Designing a minibinder against cystatin Hv-CPI6

A site spread across β-strands and their neighbouring loops poses an awkward chemical problem, because greasy, polar and charged groups lie side by side. A binder must cover the nonpolar surface closely while leaving the polar groups with either a partner or access to water. The target here is cystatin Hv-CPI6 from Cucumis, whose site combines strand leucines and isoleucine, loop aromatics and several charged side chains. The structures described are computed, and every effect on binding is a prediction drawn from them rather than a measurement.

The target sequence is: MGRAEPIKDVNDSEVKFAAGQAVKIHNDQKHDTLVFIRVVNGLKQEVDTAKLYSLLIEATNGDGTHWGYIAKIKLWPKAPSHYDPYSHTFELISWEDPLKFWN

The starting binder, of 92 residues, is: MSIAKLILRLELDDDYYIIIEKISENTYRVLLKVSKDEDPLEAKGSNIKNAILSMIGISIIAILFGDGDDPKKLERYKEAIKILEELLEKVQ

The two are predicted to dock like this:
């Protein structure tokens, strides 16, 4: 098990895609309508063949108010398919209440 | 050429400190060290509020998902978050 390390580039395509999936899964599970804006920071950890991203995600609700959310999302490798450019399956491990003071 | 400007330096123990700096015209940095064996966490923002919020966020992440098995580090992260939240109230 690798140590959790700060993410050096929050604009990395895999990091942003993982954050977007976290928001999508959260919305589906909680019947929410958050819109992903950006990754602020986070930690990355490798566990066997999986990756764990613990991310501070900025997102907005339906009224345009921005909030910071902490989420942990797990990625597993999968065989790429004909039309799937991504090689991972995603699982949302946790989604925390928004940070106070964001607004 | 820009020169880092120290805003706040709280040395809480030999291996435990919070430093807030203006490192360029549009960038603030918060450093948080909680143990001798690890480099300090670094968080940046376009203003002091955003830098502090970013450090609060990564500190909470460290408590929940990063270093949860060392009670000394956990207590220091929790204490640092409280200090940073109090600073946020002052800069608003």
């Amino acid at each position: 098990m690798g140590r959790a390390e700060p993410i050096k580039d929050v604009n990395d395509s895999e990091v942003k895609f993982a954050a977007g999936q976290a928001v999508k899964i959260h919305n589906d599970q909680k019947h929410d309508t958050l819109v992903f804006i950006r990754v602020v920071n986070g930690l990355k950890q490798e566990v066997d063949t999986a990756k764990l991203y613990s991310l501070l995600i900025e997102a907005t609700n339906g009224d345009g108010t921005h909030w910071g959310y902490i989420a942990k999302i797990k990625l597993w490798p999968k065989a790429p398919s004909h039309y799937d450019p991504y090689s991972h399956t995603f699982e949302l491990i946790s989604w925390e209440d928004p940070l106070k003071f964001w607004n | 050429m820009s020169i880092a400007k120290l805003i706040l330096r709280l040395e809480l123990d030999d291996d435990y400190y919070i430093i807030i700096e203006k490192i360029s015209e549009n960038t603030y940095r918060v450093l948080l060290k909680v143990s001798k064996d690890e480099d300090p966490l670094e968080a940046k923002g376009s203003n002091i509020k955003n830098a502090i919020l970013s450090m609060i966020g990564i500190s909470i992440i460290a408590i929940l998902f990063g270093d949860g098995d060392d009670p000394k580090k956990l207590e220091r992260y929790k204490e640092a978050i409280k200090i940073l939240e109090e600073l946020l109230e002052k800069v608003q």

In the starting model, the binder's first helix lies across the target's strands. Its I58, I60 and I61 meet a largely nonpolar patch that includes target L43, L56 and I70, while its L53 rests against the target's loop residues F101 and W102. The second helix also reaches target F101, and binder E38 forms a salt bridge with target R3. Each mutant is built on, and compared with, the best design so far, called the reference.

1. Should K49S/I60F be adopted, the target is predicted to be held far more weakly. In the reference, binder K49 only grazes target F101, W102 and N103, whereas I60, on the same helix, lies against target I70. The mutant yields no reliable model of the complex, so its new contacts cannot be read. A phenyl ring may be too bulky for the space beside I70, but the two mutations are not separated here. Neither is kept.

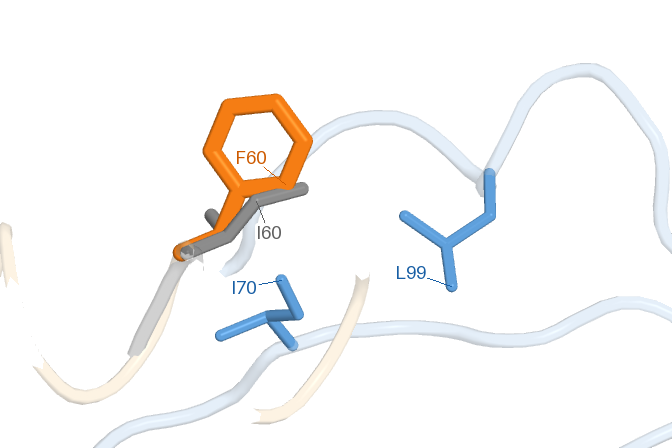
Binder mutation I60F is shown near target I70 and L99, with the old side chain in gray, the new one in orange and target residues in blue. These views use one predicted model apiece and draw its polar contacts as dashes; the text counts only contacts that most of the models share.

2. The computed verdict on L64K is improved binding. Binder L64, in the first helix, lies against target E96, a strand residue whose carboxylate a leucine cannot satisfy. Lysine preserves that contact, presumably through its methylene chain, and adds a salt bridge to the same residue. Giving the acid a partner without sacrificing packing is the likely source of the gain. L64K enters the reference.

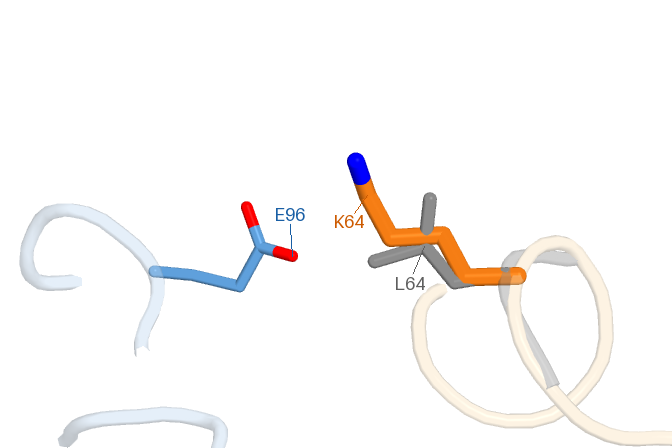
Binder mutation L64K is shown with target E96.

3. In the models, the D67E mutant looks like a step backward. Binder D67 sits in the loop after the first helix and brushes target R3. Glutamate keeps the charge but makes no persistent contact with the target, and the salt bridge from binder E38 to target R3 also disappears. One extra methylene may be enough to disturb the arrangement around this arginine. Aspartate stays.

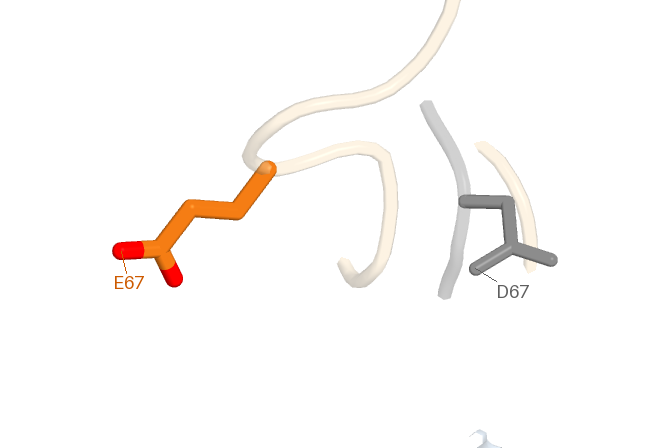
Binder mutation D67E is shown with the old binder laid onto the new pose, and no target residue is close enough to be drawn.

4. If K49L is tested, it is expected to come out level with the reference. The lysine's slight contact with target F101, W102 and N103 gives way to a leucine that does not settle against the target at all. Offering a greasy side chain near aromatic rings evidently achieves little unless it engages them. The reference keeps K49, whose apparent dispensability points tentatively to I60F as the problem in the first mutant.

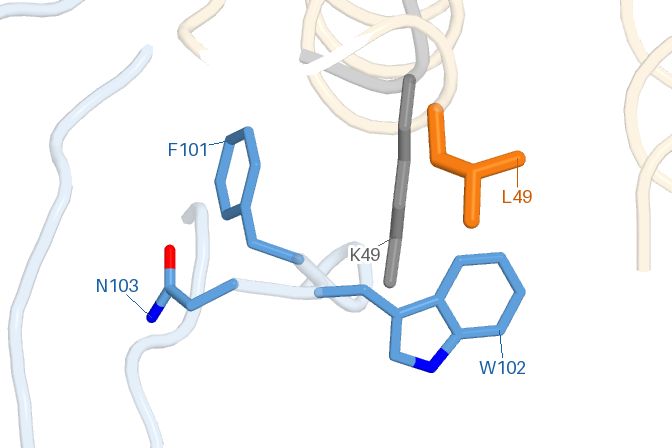
Binder mutation K49L is shown with target F101, W102 and N103.

5. With K64Q/E89S, predicted binding weakens. Glutamine at binder position 64 hydrogen-bonds to target S54 and E96 but gives up the salt bridge, while serine at 89, in the second helix, still touches target F101 as glutamate did. Binder F65 gains contacts with target A4, L43 and K44, and binder E38 loses its bridge to target R3. Neutral hydrogen bonds may be a poor substitute for the charge pair, although E89S could share the blame. Both mutations are dropped.

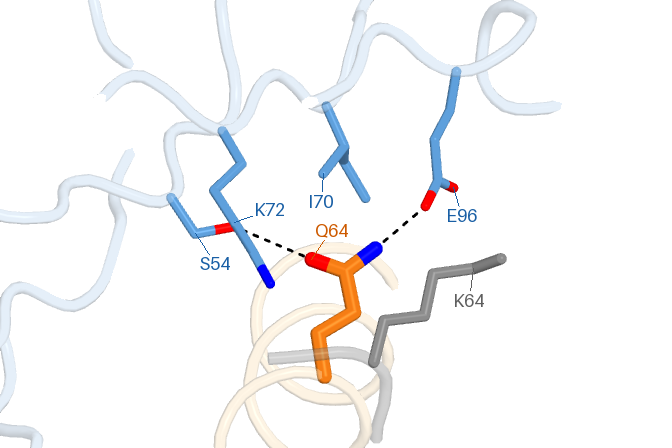
Binder mutation K64Q is shown with target S54, I70, K72 and E96.

6. Carrying G57E, the binder is predicted to attach far less firmly. Binder G57 lies in the first helix, just within reach of target L56, I70 and L99, and the mutant cannot be placed on the target with confidence. Glycine's sparse contacts may conceal a close approach of the helix backbone. Glutamate would force both bulk and charge against that nonpolar surface. Glycine is retained.

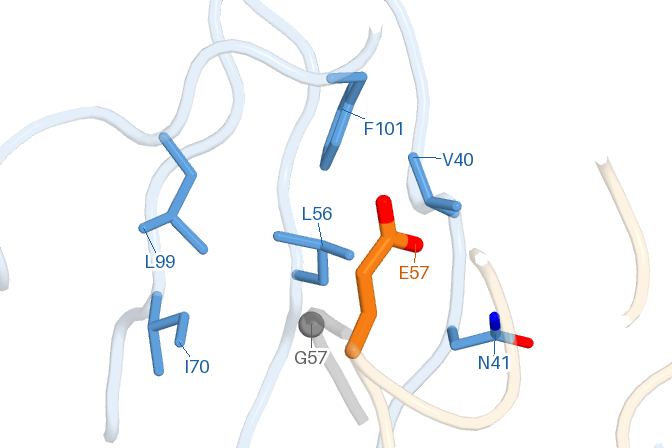
Binder mutation G57E is shown with target V40, N41, L56, I70, L99 and F101.

7. Should G57V/I58Q be adopted, the modelled hold on the target becomes much weaker. Binder I58 normally covers target N41, G42 and L43 along one strand, and no dependable complex emerges once it and the adjacent glycine are replaced. Valine suits the nonpolar surroundings of position 57 but may not fit there, while glutamine puts a polar amide where a hydrocarbon met the strand. Either could account for the loss, and the pair is discarded.

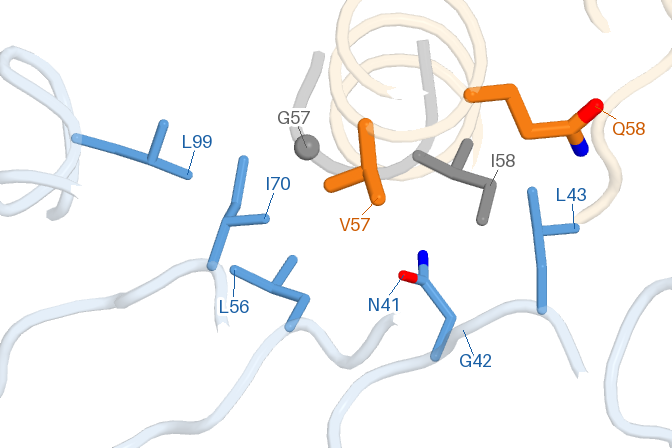
Binder mutations I58Q and G57V are shown with target N41, G42, L43, L56, I70 and L99.

8. For I60V in the binder, the predicted verdict is worsened binding. Valine still touches target I70, as isoleucine does, so the identity of the partner does not explain the result. The missing methyl group plausibly leaves a looser fit. Read alongside the earlier mutant containing phenylalanine, this suggests that position 60 is sensitive to size. I60 remains.

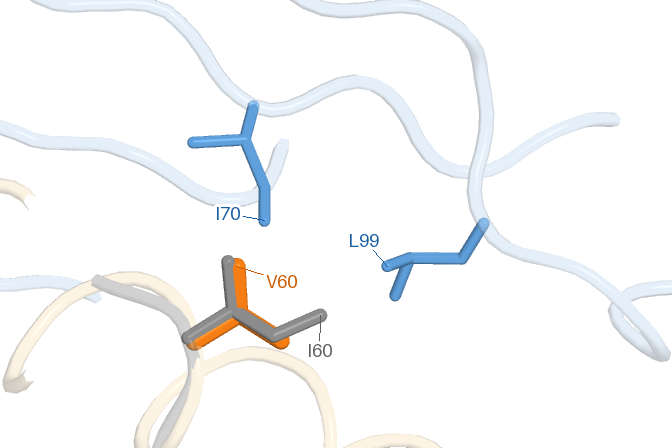
Binder mutation I60V is shown with target I70 and L99.

9. The I61L/D67W mutant looks, by computation, like a long step backward. Binder I61 occupies the middle of the interface, against target L43, S54, L55, L56 and I70, whereas D67 sits peripherally near target R3. No trustworthy bound arrangement is found for the mutant. Leucine has the volume of isoleucine but branches differently, which could matter in so enclosed a position, and tryptophan replaces a small loop acid with a large ring. Their effects cannot be disentangled, and neither is carried forward.

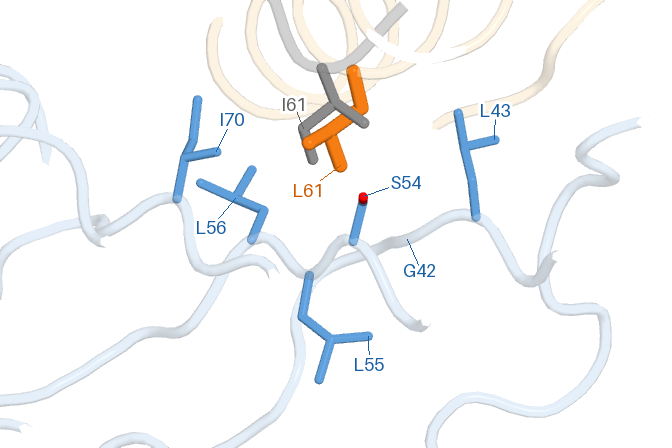
Binder mutation I61L is shown with target G42, L43, S54, L55, L56 and I70.

10. If L53W/K64E is tested, it is predicted to fall far behind the reference. Tryptophan at binder position 53 keeps the leucine's contacts with target F101 and W102 and extends to target L56, G68 and L99. Binder F65 also picks up target A4, L43 and L52. Glutamate at 64, however, replaces the salt bridge with a negative charge close to target E96. Repulsion is a reasonable explanation, though the tryptophan is not tested alone and may itself crowd the site. The broader contact does not rescue this mutant, which is set aside.

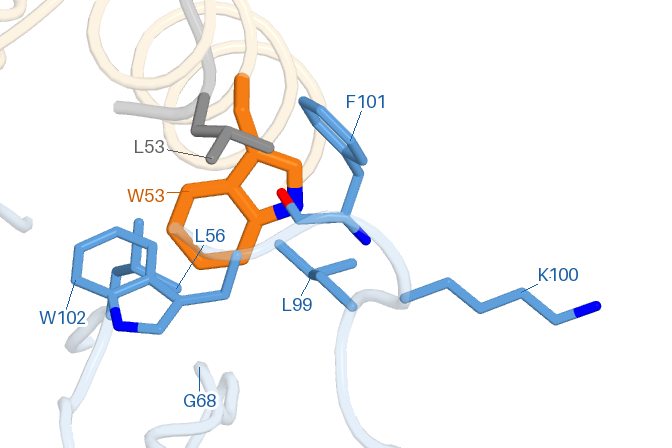
Binder mutation L53W is shown with target L56, G68, L99, K100, F101 and W102.

11. With A43L/G66Y, computed binding weakens sharply. Binder A43, on a strand, lies at the margin of target N41, and binder G66, in the loop following the first helix, at the margin of target L43. The mutant has no well-determined position on the target. Both mutations enlarge very small residues, so they might obstruct the approach or distort the binder itself, but which one matters is unresolved. The reference is unchanged.

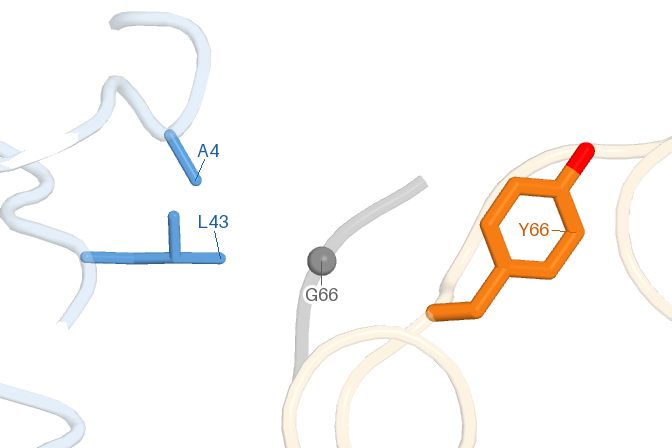
Binder mutation G66Y is shown with target A4 and L43, with the mutant laid onto the earlier design's pose.

12. Carrying I61K/E89P, the binder is expected to attach much less firmly. The reference uses I61 to cover the target's strands around L56 and I70, and E89 to touch target F101; the mutant gives no credible complex. Lysine would bring a charge into the nonpolar centre, while proline could disrupt the end of the second helix. Both are plausible liabilities, and both are rejected.

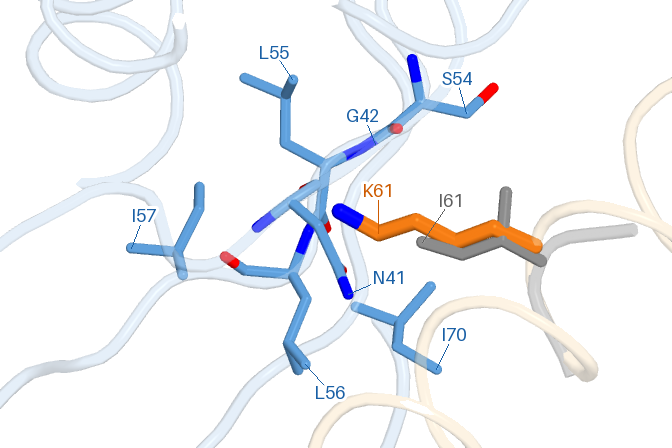
Binder mutation I61K is shown with target N41, G42, S54, L55, L56, I57 and I70, with the mutant laid onto the earlier design's pose.

13. Should G66M be adopted, the models have the target held more weakly. Methionine makes no lasting contact in place of the glycine's slight one with target L43, and the bridge between binder E38 and target R3 is lost. Glycine can adopt backbone angles that other residues find costly, and the loop may depend on this freedom. That reading would also fit the mutant containing G66Y. G66 is kept.

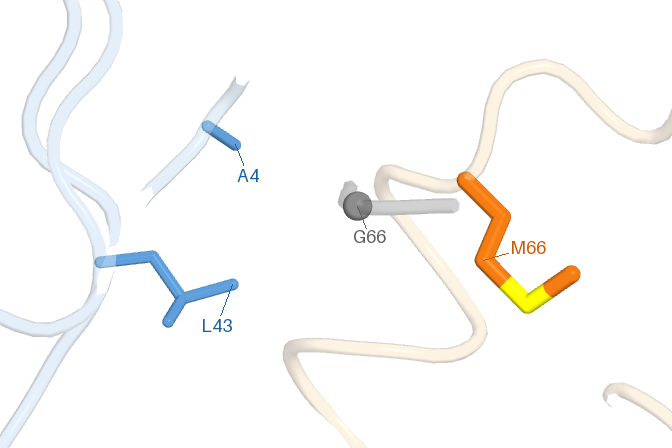
Binder mutation G66M is shown with target A4 and L43.

14. The modelled verdict on binder S54A is improved binding. This first-helix position makes a backbone hydrogen bond to target N41 both before and after mutation, so the contacts do not explain the gain. Alanine favours a helix more than serine does, and it removes a hydroxyl that may be costly to shield from water near target V40 and L56. S54A joins L64K in the reference.

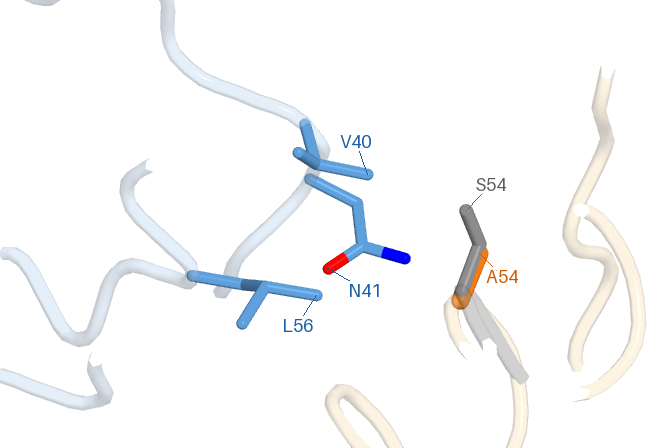
Binder mutation S54A is shown with target V40, N41 and L56.

15. As predicted binding goes, the E89R mutant looks like a wash. Arginine lies against target F101 just as glutamate does, despite the reversal of charge. This second-helix contact therefore seems indifferent to the sign of the charge, which makes K64Q the likelier, though unproven, cause of the decline with K64Q/E89S. The reference retains E89.

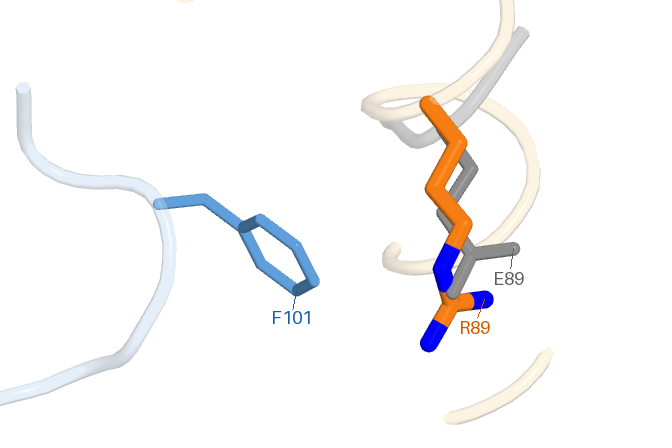
Binder mutation E89R is shown with target F101.

16. If G57P is tested, it is expected to come out far behind the reference. The glycine's close approach to target L56, I70 and L99 gives way to a complex that cannot be modelled convincingly. Proline adds a ring and removes a backbone hydrogen-bond donor in the middle of the binding helix. Since the mutants carrying glutamate and valine here also fare badly, lack of room is the simplest shared explanation. G57 stays.

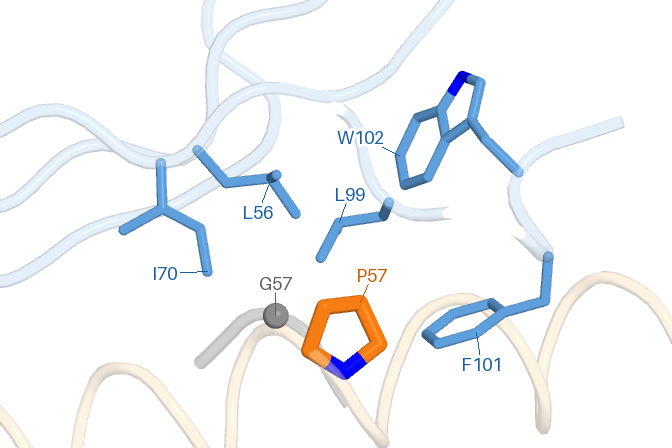
Binder mutation G57P is shown with target L56, I70, L99, F101 and W102.

17. With I58F/Q92N, predicted binding improves. Phenylalanine at binder position 58 preserves the isoleucine's contacts with target N41, G42 and L43 and also reaches target P6. At the binder's C terminus, asparagine loses the glutamine's faint contact with target F101, and binder E89 no longer rests on that ring either. A flat aromatic face suits both the exposed backbone at a glycine and the ring of a proline, so F58 is the more plausible contributor, although it is not isolated. Both mutations enter the reference.

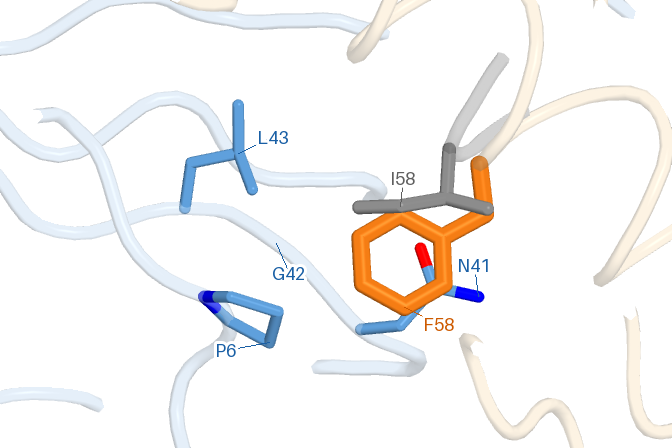
Binder mutation I58F is shown with target P6, N41, G42 and L43.

The best design overall is thus S54A/I58F/L64K/Q92N, which is predicted to bind far better than the starting binder and has a confidently modelled interface. Its sequence is: MSIAKLILRLELDDDYYIIIEKISENTYRVLLKVSKDEDPLEAKGSNIKNAILAMIGFSIIAIKFGDGDDPKKLERYKEAIKILEELLEKVN

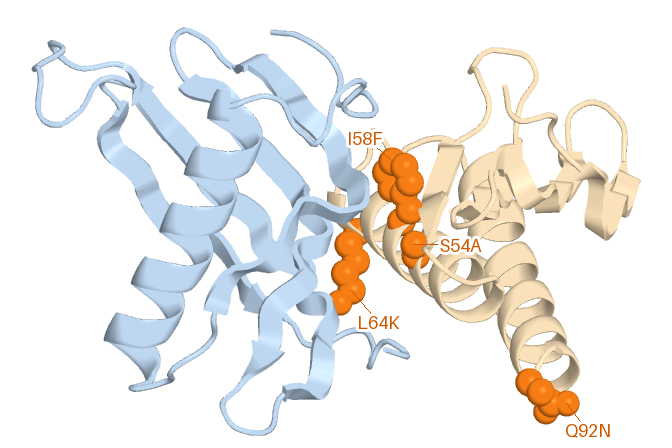
The final complex is shown with the target in pale blue, the binder in pale orange and the side chains that differ from the start as orange spheres.

For this target, the predictions favour a helix laid closely across the strands, with a nonpolar centre and complementary chemistry at its edges. Binder I61 covers target L43, S54, L55, L56 and I70, and I60 meets target I70, where isoleucine does better than valine. Position 57 appears to need glycine. Alanine is preferred to serine at binder position 54, beside target N41, and the best design has an aromatic ring at 58, spanning target P6 and N41 to L43. A long, positive side chain at 64 pairs with target E96, while binder F65 lies against target S54, I70 and K72.

At one end of the final interface, binder K49, N50 and L53 engage the target's aromatic loop around F101 and W102, with N50 hydrogen-bonding to the W102 backbone. At the other, binder E38 bridges to target R3, and D67 contacts target R3 and hydrogen-bonds to the A4 backbone. Positions 49 and 89 tolerate the single substitutions tried but gain nothing from them. The predictions argue against replacing binder G57 or G66 and against lengthening D67. Less directly, because the evidence comes from paired mutations, they also discourage extra bulk at 60, a change of shape or charge at 61, and an acid facing target E96.